Student: What surface of the target does this binder cover?

Tutor: A patch of short helices, strands and loops on a DUF4123 domain-containing protein from Planctomycetota, where nonpolar side chains lie among charged ones. The structures are computed rather than measured, and so is each edit's effect, which is inferred from the modelled interface.

Student: The target sequence is: MLDEPAFKTLHEVLFRHRRSHVYAVLDGASVPDLVPRLAAGKQANCCLFSGDLSPDLAAAAPYLVQLDPAAALTRALLTEGWRGHWGIYACVDDRVPFMDMRRHFRRFLMVRSPEGESVYFRFYDPRVFRVYLPTCNEKEMEHVYGPVKFFGLEDADGSVLRVWKHTLSPRVEKIPLGAGVGAGR

The starting design, a 64-residue minibinder, is: MIFPFKSKKEILVATLLYKIFAFGDDKNTETALKEAEEYLKKLGVSDEQIKKVMEQLEKILKKQ

Folding the sequences together gives this model.
């Protein structure tokens, strides 16, 4: 769990950009009580899976959320959830509609194998995504970014990775969140 | 489970399979495997782990 100075640093890394929205793609299987948390808030959100879902599947599904920088959900994500692989973050121009972001993330949520099986890509798991992004070539980068300016996600050591779209490959910025060296815990 | 992966190996296998299935149209299996191995080396994955990941990828891609 991040302390207050680390939370403020992380919050600035994600939200300091003018005329931007920050989205999270949250893993219901990792976030305790994700669906109730979303229902209690006012943030635009949707399940990225299609169709009628059983309650268990709906609880474990990935959700797209347009974050409010001041909301309780945002604080919970950046404190309680940090290093818990709850999700990834995307900074996008505020002129991009929520439904365009839903369409974007659904584009690479699933792919078909040669045998015709649906194979889900767990890109919203930061342990997956931080492995995936460095492997992207120019074509793959254009596909995964779409309208996204940068992705934000936790690294294994608790640093925040800010990964910018760049000409030939993603440009990774690793930003430490401070030592948290207070007298108190 | 359809849920979070439990090992680094499974994360690497799943991630590389996605790249192959999503962007590997018209590539043969040997080319896809060679590229996957190059990505693992770029990521700094140990030789032991690379071997395990590549064995699983090859098994999946060459199944009937």
């Amino acid at each position: 769990m991040l302390d207050e100075p680390a939370f403020k640093t992380l919050h600035e890394v994600l939200f300091r950009h003018r005329r931007s929205h920050v989205y999270a793609v949250l893993d219901g299987a990792s976030v305790p009580d994700l669906v109730p948390r979303l229902a209690a808030g006012k943030q635009a959100n949707c399940c990225l899976f299609s169709g009628d879902l059983s309650p268990d599947l709906a609880a474990a599904a990935p959700y797209l959320v347009q974050l409010d920088p001041a909301a309780a959900l945002t604080r919970a994500l950046l404190t309680e959830g940090w290093r818990g692989h709850w999700g990834i973050y995307a900074c996008v121009d505020d002129r991009v509609p929520f439904m365009d972001m839903r369409r974007h993330f659904r584009r690479f949520l699933m792919v078909r194998s040669p045998e015709g099986e649906s194979v889900y890509f767990r890109f919203y798991d930061p342990r997956v995504f931080r492995v995936y992004l460095p492997t992207c070539n120019e074509k793959e980068m254009e596909h995964v970014y779409g309208p996204v300016k940068f992705f934000g996600l936790e690294d294994a050591d608790g640093s925040v990775l800010r990964v910018w779209k760049h000409t030939l490959s993603p440009r990774v910025e690793k930003i430490p969140l401070g030592a948290g060296v207070g007298a108190g815990r | 489970m359809i849920f979070p992966f439990k090992s680094k190996k499974e994360i690497l296998v799943a991630t590389l399979l996605y790249k192959i299935f999503a962007f590997g149209d018209d590539k043969n299996t040997e080319t896809a495997l060679k590229e996957a191995e190059e990505y693992l080396k770029k990521l700094g994955v140990s030789d032991e782990q690379i071997k395990k990941v590549m064995e699983q990828l090859e098994k999946i891609l060459k199944k009937q």

In the binder's first helix, L12 touches the target's V131, and T15 touches V131 and Y132. Are L12Y and T15V together predicted to help or hurt?

Tutor: They help, and both enter the working design. The new residues keep the same partners, while the binder's I11 gains V131 and its F5 loses a backbone hydrogen bond to the target's R127. Valine's methyl may suit this nonpolar patch better than threonine's hydroxyl, and tyrosine offers a broad ring, but neither edit can be credited alone.

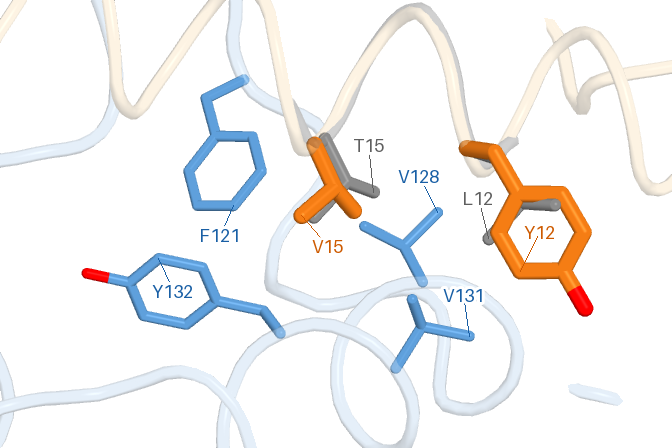
L12Y and T15V near the target's V131 and Y132, with old side chains gray, new ones orange and target residues blue. The close-ups each come from a single predicted structure, whose polar contacts are dashed; a bond that most other predictions lack is treated as absent in the text.

Student: The binder's I2, in the opening loop, touches the target's L57 and hydrogen-bonds to R122 through the backbone. F23, in the first helix, lies against the target's K139, E140 and H143. Is the I2D, F23Y mutant predicted to bind more strongly?

Tutor: No, it appears to bind more weakly. D2 makes no lasting contact, and Y23 loses K139 but hydrogen-bonds to the target's Y132 and H143. Putting a charge beside leucine may cost more than those bonds return, though either edit could be responsible.

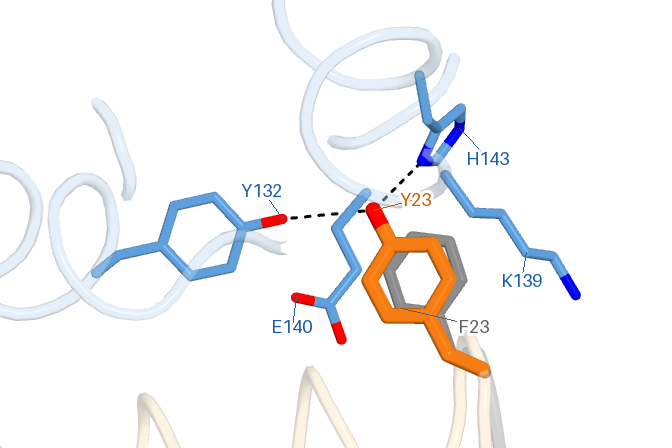
F23Y with the target's Y132, K139, E140 and H143.

Student: The binder's loop residue F3 grazes the target's R122, and I11, in the first helix, meets R127, V128 and V131. Do F3L and I11V weaken the modelled interaction?

Tutor: No, it is essentially unaffected, so the working design stands. L3 brushes the target's A29 and R122, V11 keeps both valines but loses R127, and the binder's Y18 gains a hydrogen bond to the target's H143. Both edits preserve nonpolar character, which may be enough.

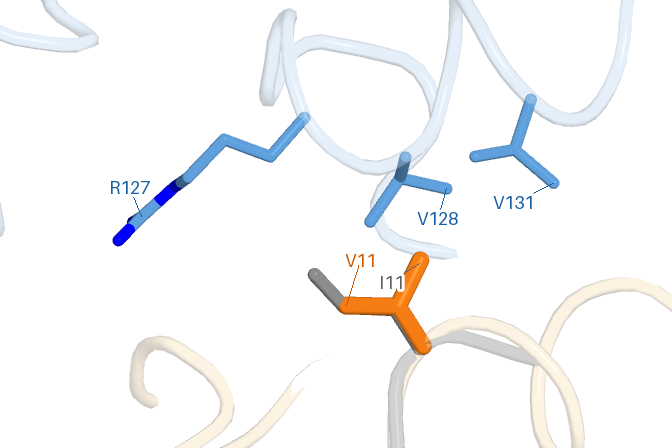
I11V with the target's R127, V128 and V131.

Student: The binder's A14, in the first helix, has no regular partner, while F23 has the target's K139, E140 and H143. Would A14P with F23P change predicted binding?

Tutor: Yes, it becomes far weaker, and the binder can no longer be placed reliably. Proline cannot donate a backbone hydrogen bond, so it may distort this helix. The ring at 23 is also gone.

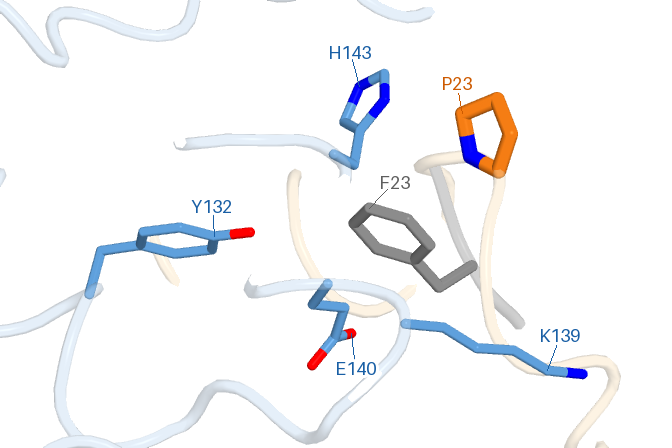
F23P with the target's Y132, K139, E140 and H143.

Student: The binder's terminal Q64 hydrogen-bonds to the target's S113 and touches E115. With Q64V, would the complex be more or less stable?

Tutor: About equally stable in the prediction, so Q64 stays. Valine keeps the E115 contact without the hydrogen bond. A bond at a possibly mobile chain end may be worth little.

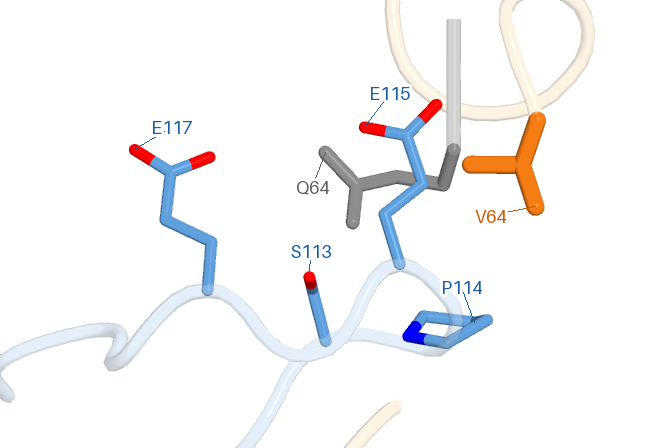
Q64V with the target's S113, P114, E115 and E117.

Student: Does F23I, replacing the binder's ring against the target's K139, E140 and H143, help or hurt?

Tutor: It hurts predicted binding badly. Isoleucine reaches only E140. Being nonpolar seems insufficient here, and a flat ring probably spans these side chains better.

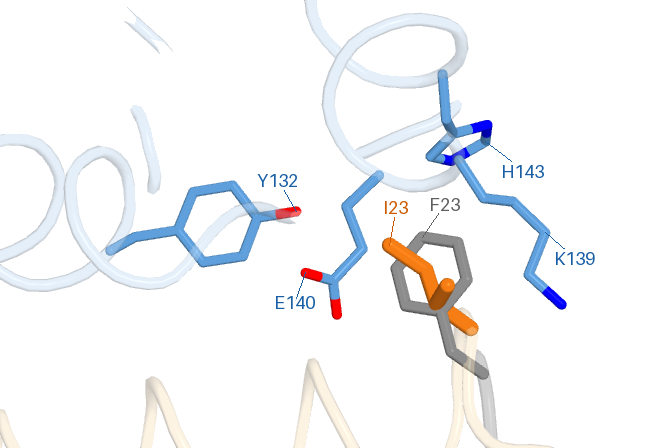
F23I with the target's Y132, K139, E140 and H143.

Student: The binder's Y18, in the first helix, nestles among the target's F108, V111, F121 and Y132, and F23 covers K139, E140 and H143. Is the Y18S, F23M mutant predicted to bind more strongly?

Tutor: No, far more weakly, with no dependable placement. Serine would leave a largely aromatic cluster unfilled, and methionine removes a second ring, so the blame cannot be divided.

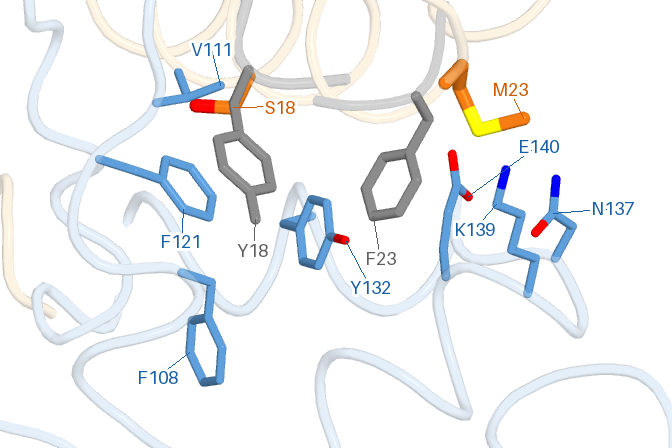
Y18S and F23M laid onto the earlier design's pose, near the target's F108, F121, Y132 and E140.

Student: The binder's I11 contacts the target's R127, V128 and V131, while K63, in the third helix, just reaches E115. Do I11T and K63A weaken the interaction?

Tutor: Yes, greatly, as modelled. T11 keeps only the valines, and A63 has no partner. A hydroxyl against nonpolar residues may be costly, as may losing a positive charge near glutamate.

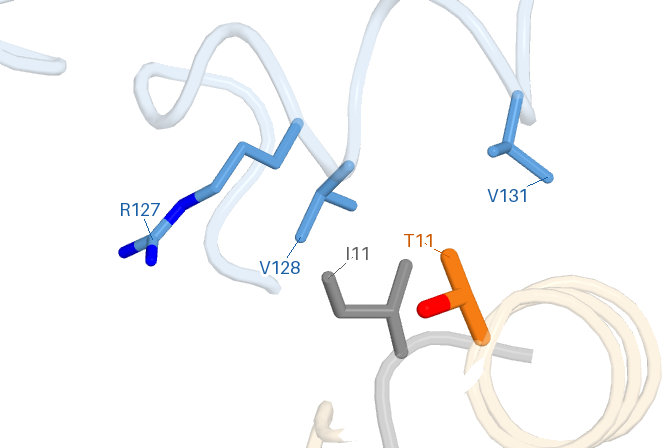
I11T with the target's R127, V128 and V131.

Student: The binder's Y12 rests on the target's V131. Would Y12V make the binder bind any differently?

Tutor: Yes, much more weakly, the prediction says. Valine hardly reaches V131, although the binder's I2 picks up the target's Y120. Leucine and tyrosine both make that V131 contact, so length probably matters.

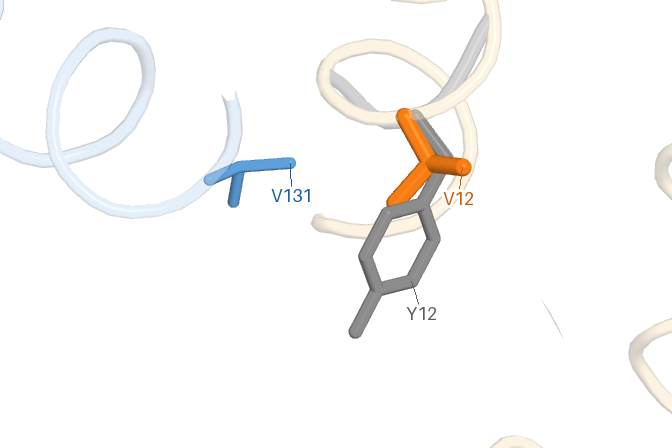
Y12V with the target's V131.

Student: The binder's I11 meets the target's R127, V128 and V131, and L43, in the second helix, meets P134 and T135. Would I11M and L43M make the complex more or less stable?

Tutor: Less stable, as computed. M11 loses R127, and M43 trades P134 for V131. The binder's V15 loses V131, while its Q64 gains a hydrogen bond to the target's E115 backbone. The flexible methionines may fit less snugly, but their effects are not separated.

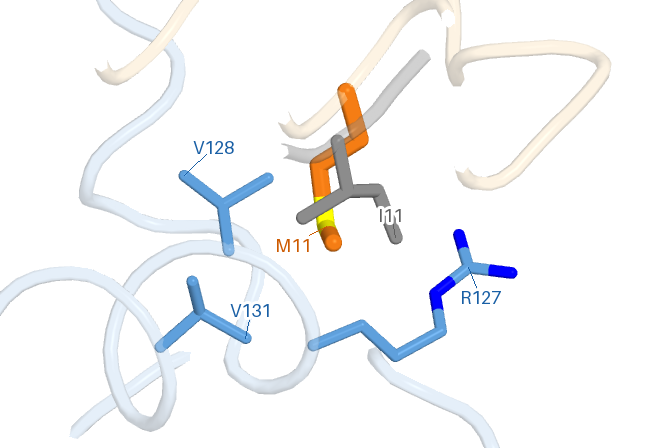
I11M with the target's R127, V128 and V131.

Student: The binder's F21, in the first helix, covers the target's V111, S113, P114 and V119. Does F21E help or hurt?

Tutor: It is predicted to hurt severely, leaving the binding position uncertain. Glutamate removes the ring and brings a charge to a mostly nonpolar surface, probably with nothing to compensate.

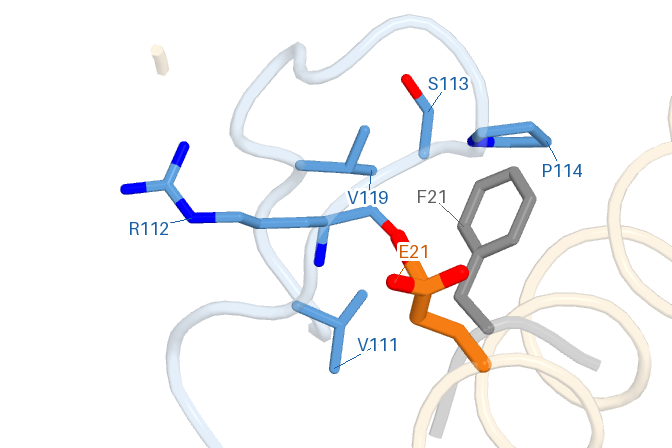
F21E with the target's V111, R112, S113, P114 and V119.

Student: The binder's Y39, in the second helix, touches the target's T135. Is the Y39T mutant predicted to bind more strongly?

Tutor: Yes, it appears to, and Y39T joins the working design. Threonine touches the same T135, so the contacts don't explain the gain.

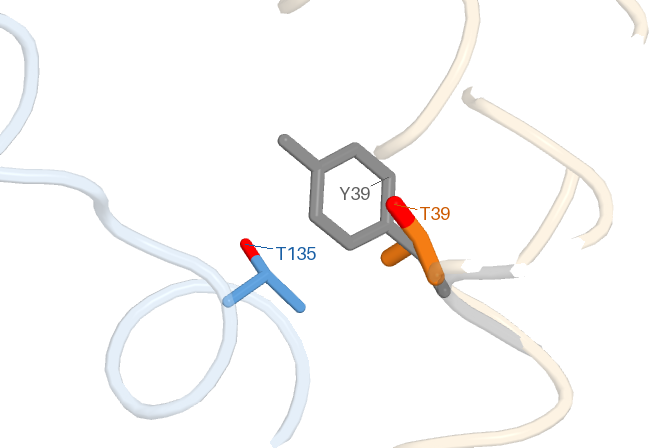
Y39T with the target's T135.

Student: The binder's A14 has no consistent contact with the target. Does A14Y weaken the interaction?

Tutor: Yes, in the prediction. Tyrosine touches the target's F121 and V128 and hydrogen-bonds to the backbone of Y120 and R122, and the binder's F3 and L43 gain contacts too. But the binder's I2 loses the target's F49 and its bond to R122, and P4 loses A29. The added bulk may displace the opening loop.

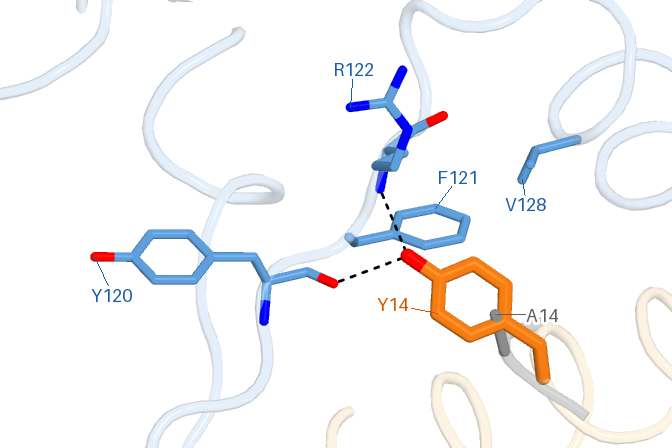
A14Y with the target's Y120, F121, R122 and V128.

Student: Would I11T alone, where the binder meets the target's R127, V128 and V131, change binding?

Tutor: Yes, it is expected to be weaker. T11 keeps the valines but not R127. The binder's I2 also loses its bond to the target's R122, and P4 loses A29 and R122. Threonine is about valine's size, so polarity is the likelier problem.

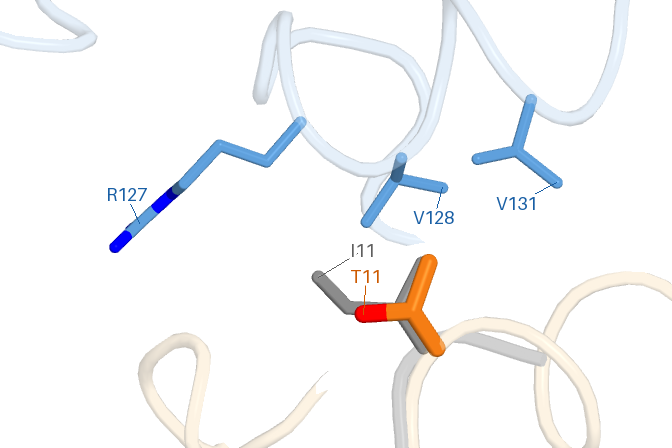
I11T with the target's R127, V128 and V131.

Student: The binder's loop residue P4 sits against the target's A29 and R122. Would P4D leave the complex more or less stable?

Tutor: Less stable, as modelled. Aspartate finds no lasting partner, and the binder's I2 loses the target's F49 and its bond to R122. Proline's rigid ring probably holds this loop in place.

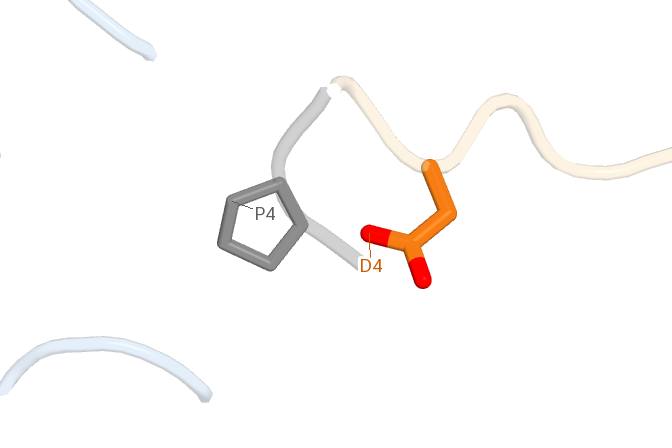
P4D, with the old binder laid onto the new pose and no target residue close enough to draw.

Student: The binder's K42, in the second helix, has no regular partner on the target. Does K42R help or hurt?

Tutor: Neither, by the prediction, so K42 stays. Arginine keeps the charge and likewise finds no partner.

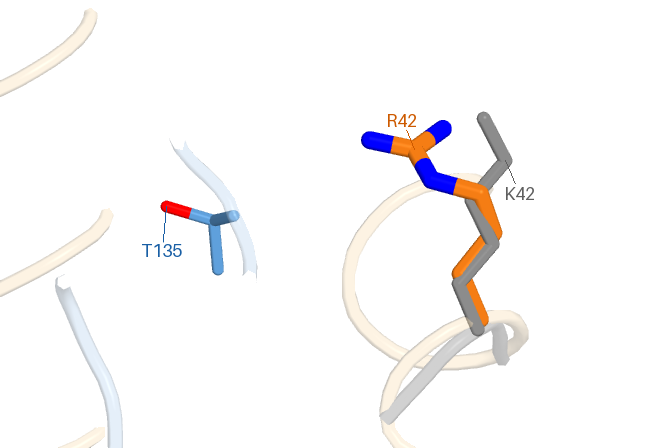
K42R with the target's T135.

Student: The binder's loop residue N28 also lacks a target contact. Is the N28T mutant predicted to bind more strongly?

Tutor: No, it appears comparable and is not kept. Threonine stays off the interface too, which probably explains it.

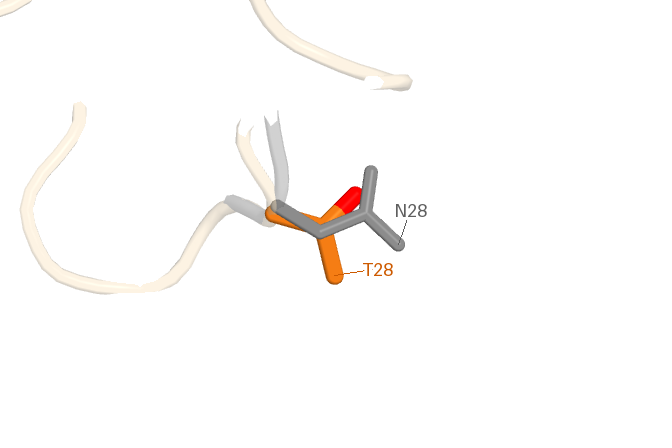
N28T, with no target residue close enough to draw.

Student: Does I11V alone, at the binder's contact with the target's R127, V128 and V131, weaken the interaction?

Tutor: No, the modelled interaction is essentially unaffected, and I11 stays. Valine loses R127 just as threonine does, which suggests that nonpolar contact with the two valines matters more.

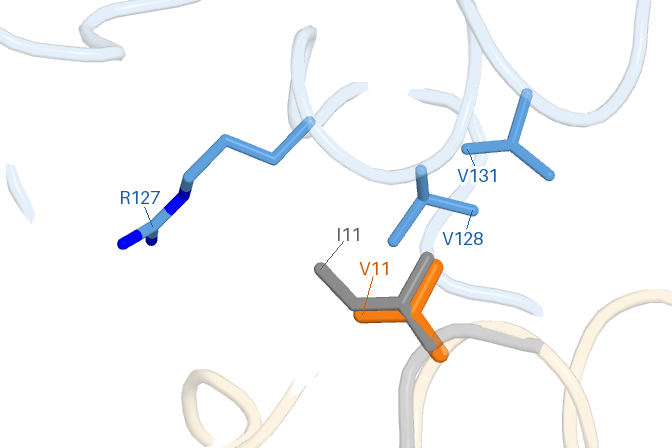
I11V with the target's R127, V128 and V131.

Student: Which design is best overall?

Tutor: The one carrying L12Y, T15V and Y39T. It has a confidently modelled interface and is predicted to bind far better than the start: MIFPFKSKKEIYVAVLLYKIFAFGDDKNTETALKEAEETLKKLGVSDEQIKKVMEQLEKILKKQ

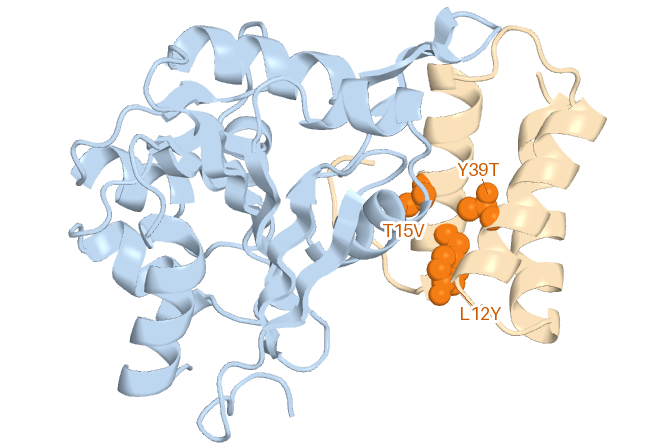
The final complex, with the target pale blue, the binder pale orange and side chains that differ from the start as orange spheres.

Student: So what does this target want from a binder?

Tutor: The predictions favor a largely nonpolar face on the binder's first helix. Around the target's V128, V131 and Y132, that means isoleucine or valine at 11 and a long side chain such as tyrosine at 12, with valine at 15 supported only as part of that pair.

They favor phenylalanine at 21 over the target's V111 and P114, and at 23 beside E140 and H143. The binder's Y18 fills the aromatic cluster, though it is never changed alone, and its unedited K19 hydrogen-bonds to the target's T135 and forms a salt bridge with E140. Proline at 4 appears to steady the opening loop near the target's R122, and threonine is preferred to tyrosine at 39.

They disfavor charge at 4 or 21, a hydroxyl at 11, valine at 12, isoleucine at 23, bulk at 14 and probably proline within the helix. New hydrogen bonds alone do not ensure stronger predicted binding.